# Swapping antibody residues against a DUF2849 protein

The target is a DUF2849 domain-containing protein from Alphaproteobacteria: MPNTAITANRLLDGFVIYLTAEGGWSEHLADAAVATTKERETELLAIAERVAKAGTVIGPYTFKVDAADGRAVPLGQRETLRTLGPSVRTDLGYQAATL

Starting antibody Fv, numbered sequentially along each chain: VH: QVQLPESGPRLVKPSETLSLTCSVSGESISAGMKFWTWIRQHPGKGLEWIGNIHYRGYIFYSPSLKTRLTISIDTSKNQFYLRLNSATAADTAVYYCARLGRIPSPSSPPGLRLAVWGQGTTVTVSS VL: DIVMTQSPLSLPVTPGEPASISCRSSQSLLDIFVDNYSDWYLQKPGQSPQLLIYLTSNRASGVPDRFSGSGSGTYFTLKISRVEAEDVGVYYCMQSTQAPYTFGQGTKVEIK

Computed backbone of the complex, before any changes:
């Protein structure tokens, strides 16, 4: 079973964000919680969905990562592209600058 | 018009390193949603994706070659490179560089595709 | 790794007749937002591969409308409504949903 993390978009500005182990959100994939079991993935997704019902983030979902070198790297094409820039703010590019 | 000529030695001795350069002209490799890609084709066989690199540091390797394979990029020369260590006769192939990318447009469908290919270079690994 | 399996591997055709090539993936190519990252490429004799279809059904620039793609999930089809002599070559499907990206084995289309 591959490792997974959780991403969403922030409602106010549409920025790509990642659920952290502390239950907050970060704009940086490096801060994302990585689930290594299905049980942990389910727990993290439940946290993300509860926050989405509160209306501050939208569209939380799990995605596969490779974490072999202590840094999560997305396996999916869509998720890789999301780390390279905000989905709605291409002029910022700030997320890709930390890679 | 974008072009991707491949270059490097066409004959490599066994155990030596296979090294190729892709020179990108007509666009910058240091911008956009572009993954600079190596693909090979063994004699009489199909296409095999080797790996790719994004200028901001994402590198993906084929698992079967990963232990021998290095892909790198030099943005100042607008080039990217393939190094395959410990070459064997099984590495004899035509090697292509290609751009896995998209045309930037509001109406362009998402997803990356290999719309631009080099002409290919044959590398033979033989004594 | 996602394995792409093409059928048939050899396809003799008569000009003017339709042709169809299928590709099956070992895992769904559908991402969470229902995009299927499946492409089709043609390698004409002596040439580099060229893009025909991307994202399952979008024709690349300059590709005639006799070529069409369809499918979802694990099963994808390339159709040529009326084969022409210039359509000979080897056709490859490819997935780019997740690394490592993988090609099918190829289907050799030739005039019989």
């Amino acid at each position: 079973m591959p490792n997974t993390a959780i991403t969403a978009n922030r409602l106010l500005d549409g920025f790509v964000i990642y659920l952290t182990a502390e239950g907050g959100w970060s704009e940086h994939l490096a801060d994302a919680a990585v689930a290594t079991t299905k049980e942990r993935e389910t727990e993290l997704l439940a946290i993300a969905e509860r926050v989405a019902k509160a209306g501050t983030v939208i569209g939380p979902y799990t995605f596969k990562v490779d974490a072999a070198d202590g840094r999560a790297v997305p396996l999916g094409q869509r998720e890789t592209l999301r780390t390279l820039g905000p989905s709605v703010r291409t002029d910022l590019g700030y997320q890709a600058a930390t890679l | 018009q974008v072009q991707l000529p491949e270059s490097g030695p066409r004959l490599v001795k066994p155990s030596e390193t296979l090294s190729l350069t892709c020179s990108v002209s007509g666009e910058s490799i240091s911008a956009g949603m572009k993954f600079w890609t190596w693909i090979r084709q063994h004699p009489g066989k199909g296409l095999e994706w080797i790996g790719n690199i994004h200028y901001r540091g994402y590198i993906f390797y084929s698992p079967s070659l990963k232990t021998r394979l290095t892909i790198s990029i030099d943005t100042s020369k607008n080039q990217f490179y393939l190094r395959l260590n410990s070459a064997t006769a099984a590495d004899t192939a035509v090697y292509y560089c290609a751009r896995l990318g998209r045309i930037p447009s509001p109406s362009s469908p998402p997803g990356l595709r290999l719309a631009v290919w080099g002409q290919g270079t044959t590398v033979t690994v033989s004594s | 790794d996602i394995v792409m399996t093409q059928s048939p591997l050899s396809l003799p055709v008569t000009p003017g007749e339709p042709a169809s090539i299928s590709c099956r993936s070992s895992q769904s190519l559908l991402d969470i937002f229902v995009d299927n990252y499946s492409d089709w490429y043609l390698q004409k004799p002596g040439q580099s591969p060229q893009l025909l279809i991307y994202l399952t059904s979008n024709r690349a620039s300059g590709v005639p409308d006799r070529f069409s793609g369809s499918g979802s999930g694990t099963y994808f089809t390339l159709k040529i409504s009326r084969v022409e002599a210039e359509d000979v070559g080897v056709y490859y499907c490819m997935q780019s949903t997740q690394a490592p990206y993988t090609f099918g084995q190829g289907t050799k289309v030739e005039i019989k």

All structures and binding outcomes here come from computation, and none has been measured.

## Trial 1

Heavy-chain L112G (CDR-H3) replaces a leucine that touches target Q77 and L81. Light-chain F33S and D35Y (CDR-L1) replace a ring against target Y61 and R78 and a salt bridge to R78.

Predicted binding is weaker, and the variant cannot be placed reliably. Losing nonpolar bulk and charge pairing together is a plausible cause.

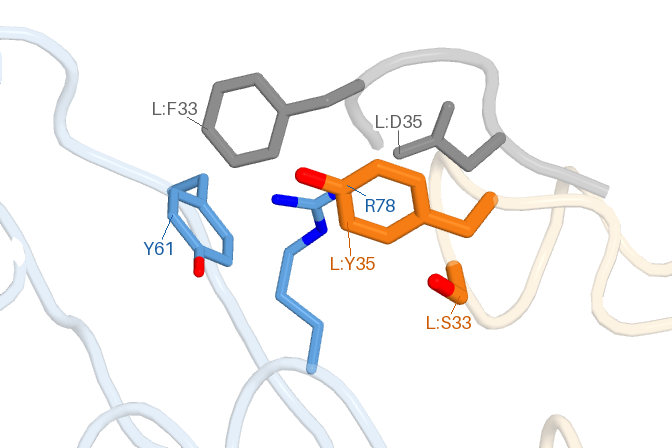
Light-chain F33S and D35Y overlaid on the earlier pose near target Y61 and R78, with old side chains gray, new ones orange and target residues blue. Dashes in these pictures mark polar contacts in a single prediction; the text goes by what most predictions agree on, which may be fewer bonds.

## Trial 2

Light-chain T97L and A99W (CDR-L3) change residues whose backbones hydrogen-bond to target Q77 and L75, respectively. Heavy-chain P109E (CDR-H3) changes one without steady contact.

Predicted binding is improved, making this the current lead. W99 keeps the backbone bond, lies against L75 and hydrogen-bonds to target T80, while L97 only grazes the target and E109 stays free. Tryptophan's broad ring and NH may explain the gain, though the swaps are not separated.

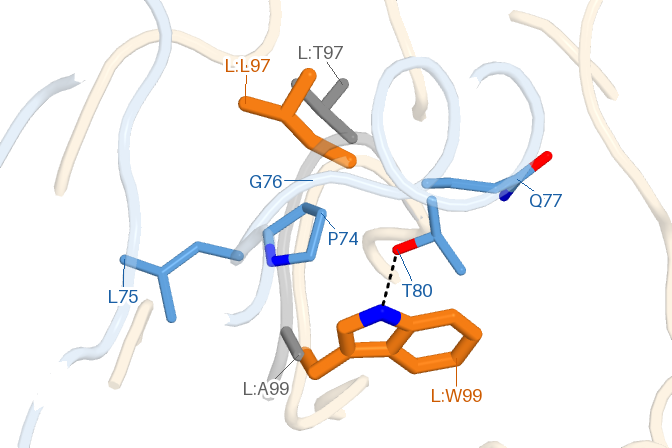
Light-chain A99W and T97L beside target L75, G76, Q77 and T80.

## Trial 3

Light-chain L30F enlarges a CDR-L1 residue that has no regular contact with the target.

Predicted binding is essentially unchanged, so the current lead stays. F30 does not reach the target either, which probably explains the tolerance, although light-chain I32 loses touch with target Y61.

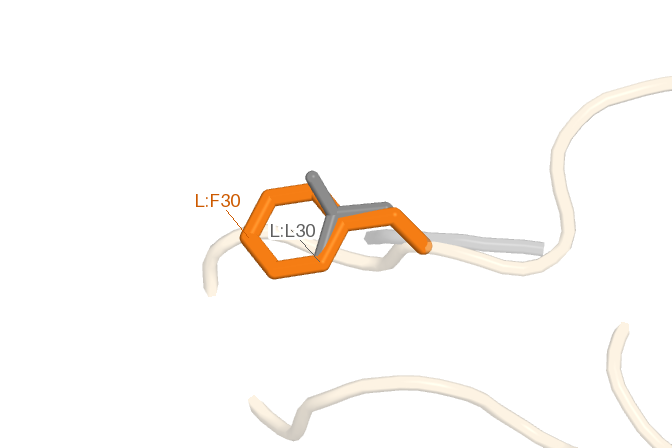
Light-chain L30F, with no target residue near enough to draw.

## Trial 4

Heavy-chain M33I (CDR-H1) alters a contact with target L81 and L84, and heavy-chain G111V (CDR-H3) a marginal one with target Q77. Light-chain Q98E (CDR-L3) alters a residue resting on target L75.

The predicted effect is positive, and all three swaps carry forward. I33 retains L81, and V111 still only brushes Q77. E98 forms a salt bridge with target K64, and heavy-chain E109 forms one with target R78. Better charge matching is a likely contributor.

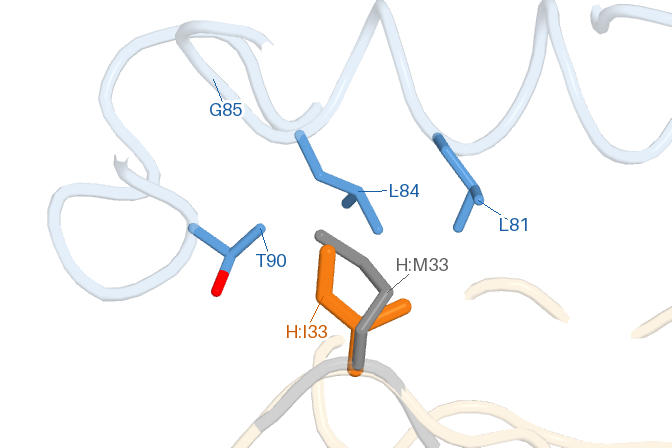
Heavy-chain M33I near target L81 and L84.

## Trial 5

Heavy-chain F35Y (CDR-H1) changes a ring touching target T80. Heavy-chain Y58T (CDR-H2) removes one that covers target V73, T80 and L84 and hydrogen-bonds to T83. Light-chain E98D shortens the partner of target K64.

Predicted binding is much weaker, and the swaps are dropped. With no dependable pose, I can only infer that threonine covers too little surface or that aspartate falls short of the lysine.

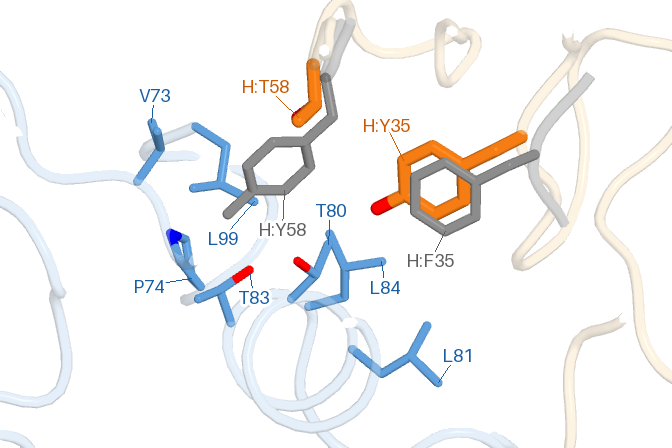
Heavy-chain Y58T and F35Y around target V73, T80, T83 and L84.

## Trial 6

Heavy-chain F60Q (CDR-H2) puts an amide in place of a ring lying against target V73 and T80.

Predicted binding is reduced relative to the current lead. Q60 only skims T80, the pose moves, and heavy-chain Y58 loses its hydrogen bond to target T83. A flexible polar side chain seems a poor cover for this patch.

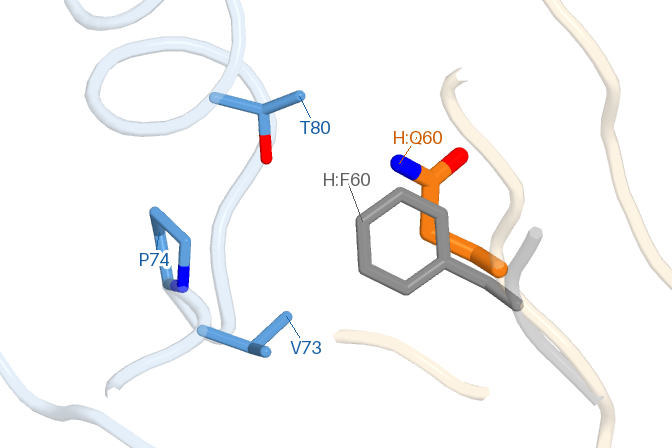
Heavy-chain F60Q next to target V73, P74 and T80.

## Trial 7

Heavy-chain V111D and L112K add charges where valine grazes target Q77 and leucine contacts Q77 and L81. Light-chain F33L removes the ring against target Y61 and R78.

The predicted effect is negative, so none is kept. Neither charged residue holds a contact, L33 retains only R78, and the shifted pose loses heavy-chain E109's salt bridge. Charges may be hard to accommodate near L81, but F33L could also contribute.

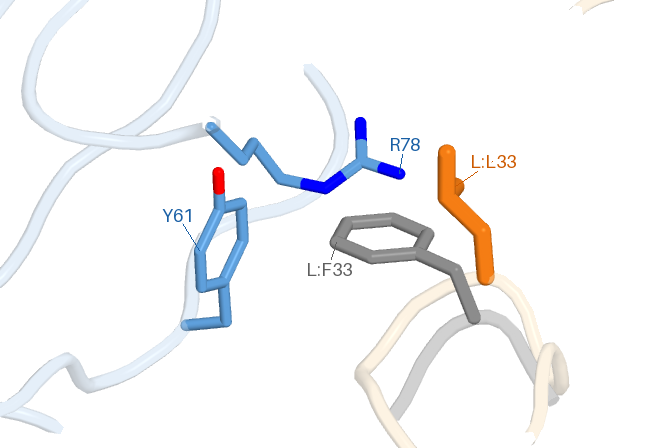
Light-chain F33L beside target Y61 and R78.

## Trial 8

Light-chain W99F shrinks the residue that lies along target L75, G76 and Q77 and hydrogen-bonds to T80.

Predicted binding is sharply reduced, and tryptophan stays. F99 keeps only the backbone bond to L75, and salt bridges gained from light-chain D31 and D35 to target R78 do not compensate. Being aromatic is apparently not enough, since phenylalanine lacks the indole's reach and its NH donor.

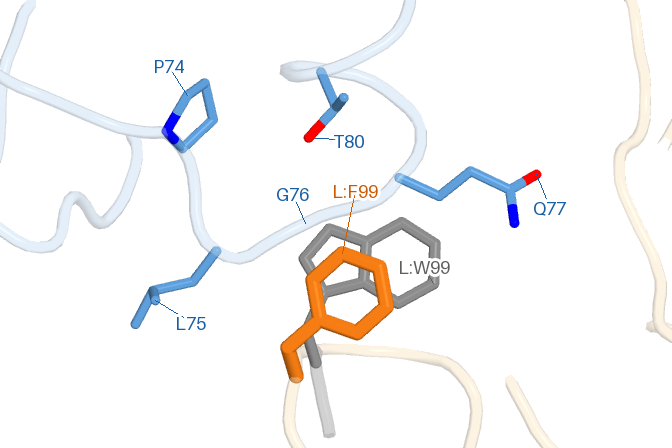
Light-chain W99F beside target L75, G76, Q77 and T80.

## Trial 9

Heavy-chain I33L rearranges the branching of a side chain touching target L81.

Predicted binding is about the same, and the current lead keeps isoleucine. Leucine also touches L81, suggesting that either greasy shape will do.

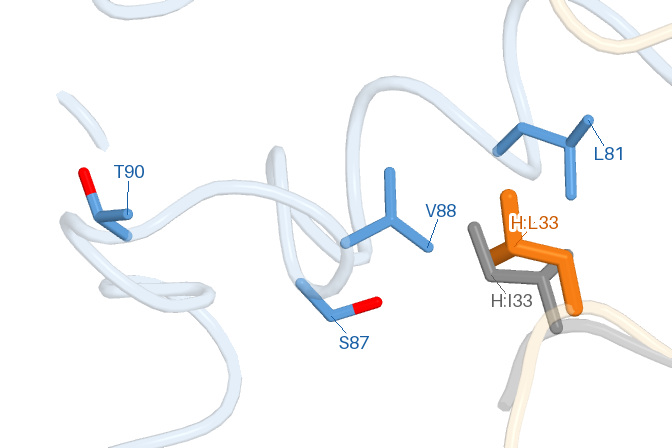
Heavy-chain I33L near target L81 and V88.

## Trial 10

Heavy-chain V111S puts a small polar residue where valine just reaches target Q77.

The predicted effect is neutral, so valine remains. Serine's contact is equally faint, and this side chain probably contributes little.

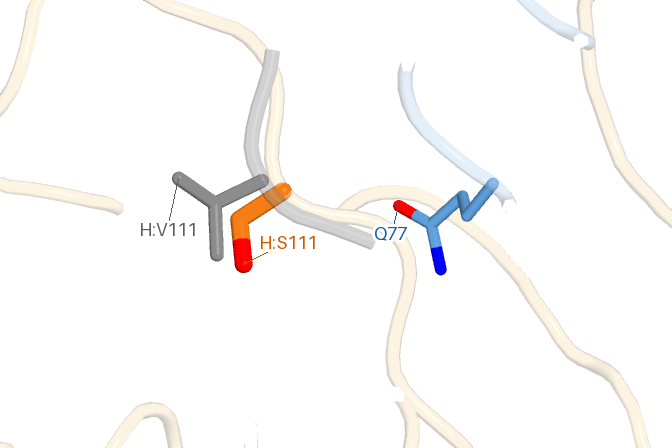
Heavy-chain V111S near target Q77.

## Trial 11

Heavy-chain R102T (CDR-H3) replaces an arginine in fleeting contact with target T90.

Predicted binding is stronger, and this becomes the current lead. T102 brushes target L81, heavy-chain F35 gains target L84, and light-chain Y37 and S96 engage target Q77. Removing a long, positive side chain may let the loops settle onto this helix, which carries its own positive charge at R78.

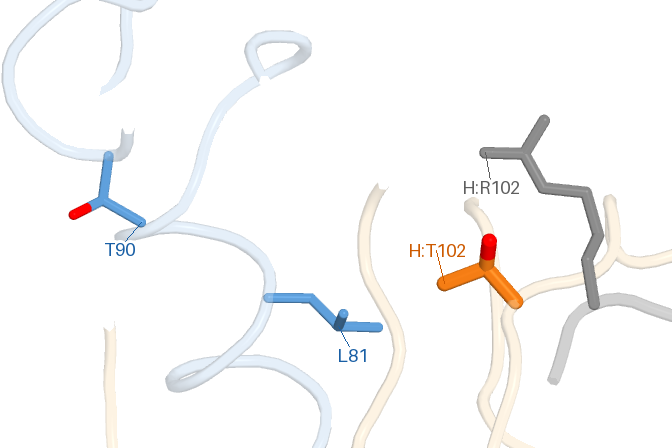
Heavy-chain R102T with target L81 and T90.

## Trial 12

Light-chain Y101F (CDR-L3) deletes a hydroxyl from a tyrosine that hydrogen-bonds to target Q77.

Predicted binding is improved, and the swap joins the current lead. F101 rests against Q77, light-chain S96 gains a hydrogen bond to it, and heavy-chain T102 sits more firmly on target L81. The hydroxyl looks dispensable, perhaps because serine can satisfy the glutamine instead.

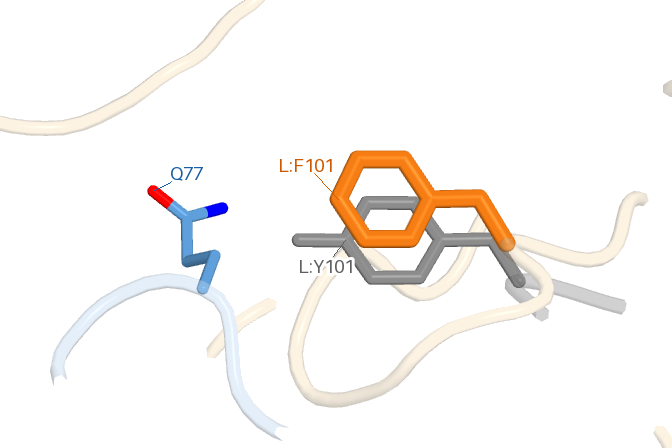
Light-chain Y101F next to target Q77.

## Trial 13

Heavy-chain R56K (CDR-H2) changes a residue without steady contact. Light-chain Y37L (CDR-L1) replaces a tyrosine that touches target Q77 and hydrogen-bonds to R78, while light-chain W99F again alters the partner of target L75 and T80.

Predicted binding is far weaker, leaving the current lead in place. K56 stays free, L37 keeps only Q77, and F99 only its backbone bond. The pose shifts, and light-chain D31 and D35 lose their salt bridges to R78. Given trial 8, W99F alone could account for much of this.

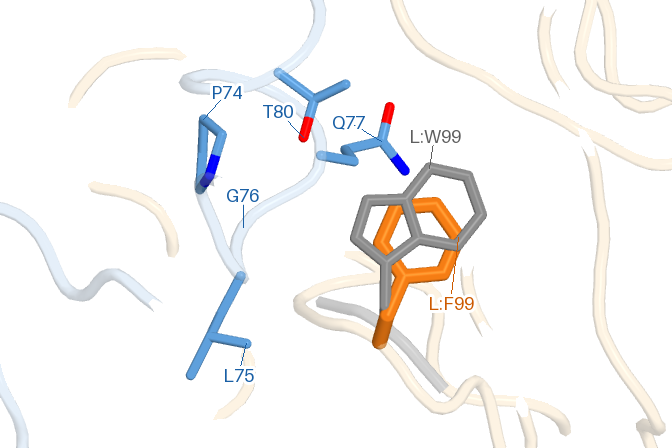
Light-chain W99F near target L75, Q77 and T80.

## Trial 14

Heavy-chain L112H changes the contact with target Q77 and L81, and light-chain Y37W the one with target Q77 and R78. Light-chain L97N changes a residue whose backbone bonds to Q77.

The predicted effect is strongly negative, and all are discarded. N97 preserves its backbone bond, but H112 keeps only L81 and W37 only Q77. The light-chain aspartates again release R78, suggesting that Y37's hydroxyl helps position that arginine.

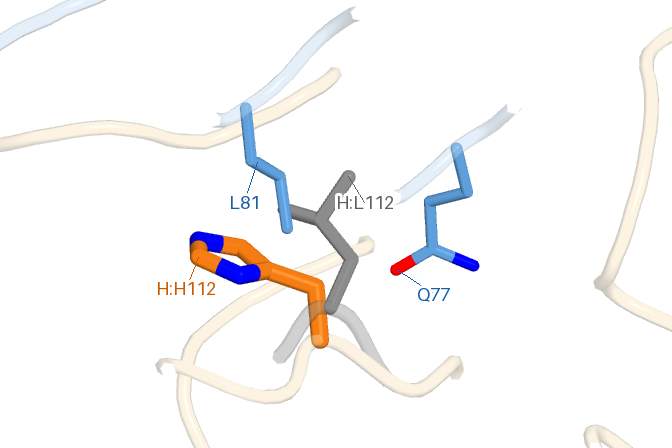
Heavy-chain L112H beside target Q77 and L81.

## Trial 15

Heavy-chain F35Y alters the ring against target T80 and L84, and heavy-chain Y58V the one spanning target V73, P74, T80, T83 and L84. Light-chain Y37N replaces the tyrosine at target Q77 and R78.

Against the current lead, predicted binding is greatly reduced. The pose moves, Y35 makes only glancing contact, and V58 and N37 lose hold of the target. The smaller residues probably cannot reach, though F35Y may share the blame.

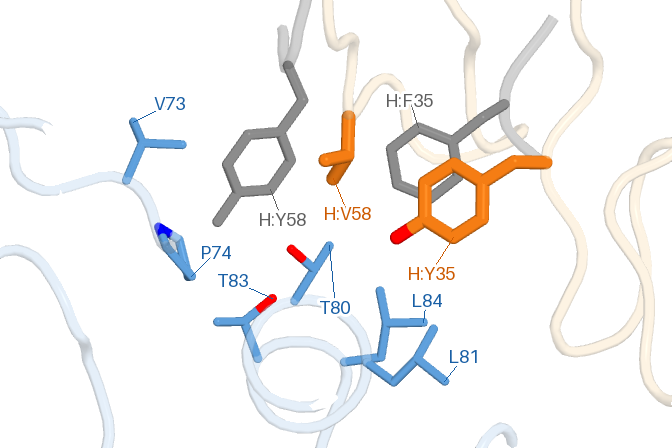
Heavy-chain Y58V and F35Y around target V73, P74, T80, T83 and L84.

## Trial 16

Heavy-chain L112H, by itself, replaces the leucine that touches target Q77 and L81 and hydrogen-bonds to Q77 through its backbone.

Predicted binding is weaker, so leucine stays. H112 keeps L81 but loses Q77, and in the shifted pose heavy-chain T102 and P110 leave L81. A flat, polar ring seems to fit less well than a branched aliphatic group.

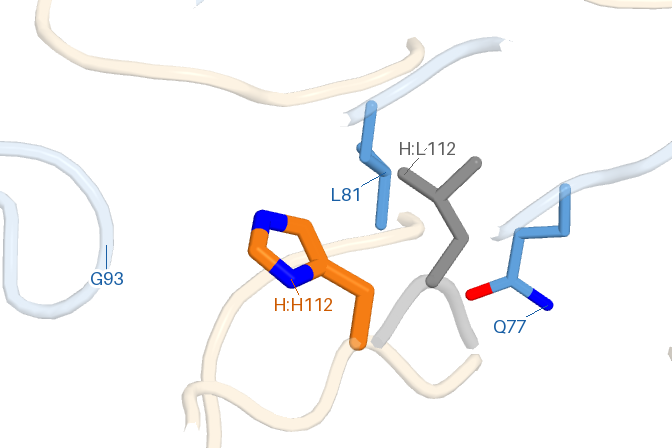
Heavy-chain L112H with target Q77, L81 and G93.

## The final design

The best design comes from trial 12, with a confidently modelled interface and much stronger predicted binding than the start. It carries heavy-chain M33I, R102T, P109E and G111V, and light-chain T97L, Q98E, A99W and Y101F.

Final sequence: VH: QVQLPESGPRLVKPSETLSLTCSVSGESISAGIKFWTWIRQHPGKGLEWIGNIHYRGYIFYSPSLKTRLTISIDTSKNQFYLRLNSATAADTAVYYCARLGTIPSPSSEPVLRLAVWGQGTTVTVSS VL: DIVMTQSPLSLPVTPGEPASISCRSSQSLLDIFVDNYSDWYLQKPGQSPQLLIYLTSNRASGVPDRFSGSGSGTYFTLKISRVEAEDVGVYYCMQSLEWPFTFGQGTKVEIK

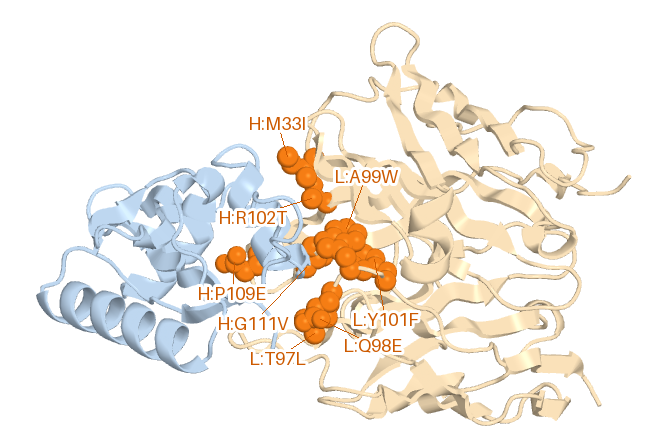
The final complex, with the target pale blue, the binder pale orange and changed side chains as orange spheres.

## What this target wants

The predictions favor nonpolar cover over the target helix at T80, L81 and L84 and the neighboring V73. Heavy-chain F60 and L112 each do better than the polar replacement tried alone. Heavy-chain F35 and Y58 also look worth keeping, although they were only changed in groups. Heavy-chain position 33 accepts isoleucine or leucine, and 102 prefers threonine to arginine.

The light chain does best with tryptophan at 99, against target L75 and T80. Around target Q77, the predictions favor F101 alongside hydrogen bonds from S96 and the backbone of L97. Acidic light-chain residues meet the target's positive charges, with D31 and D35 at R78, supported by Y37, and E98 at K64.

The predictions argue against shrinking the contacting aromatics, putting glycine or polar residues at heavy-chain 112, and disturbing the contacts around target R78.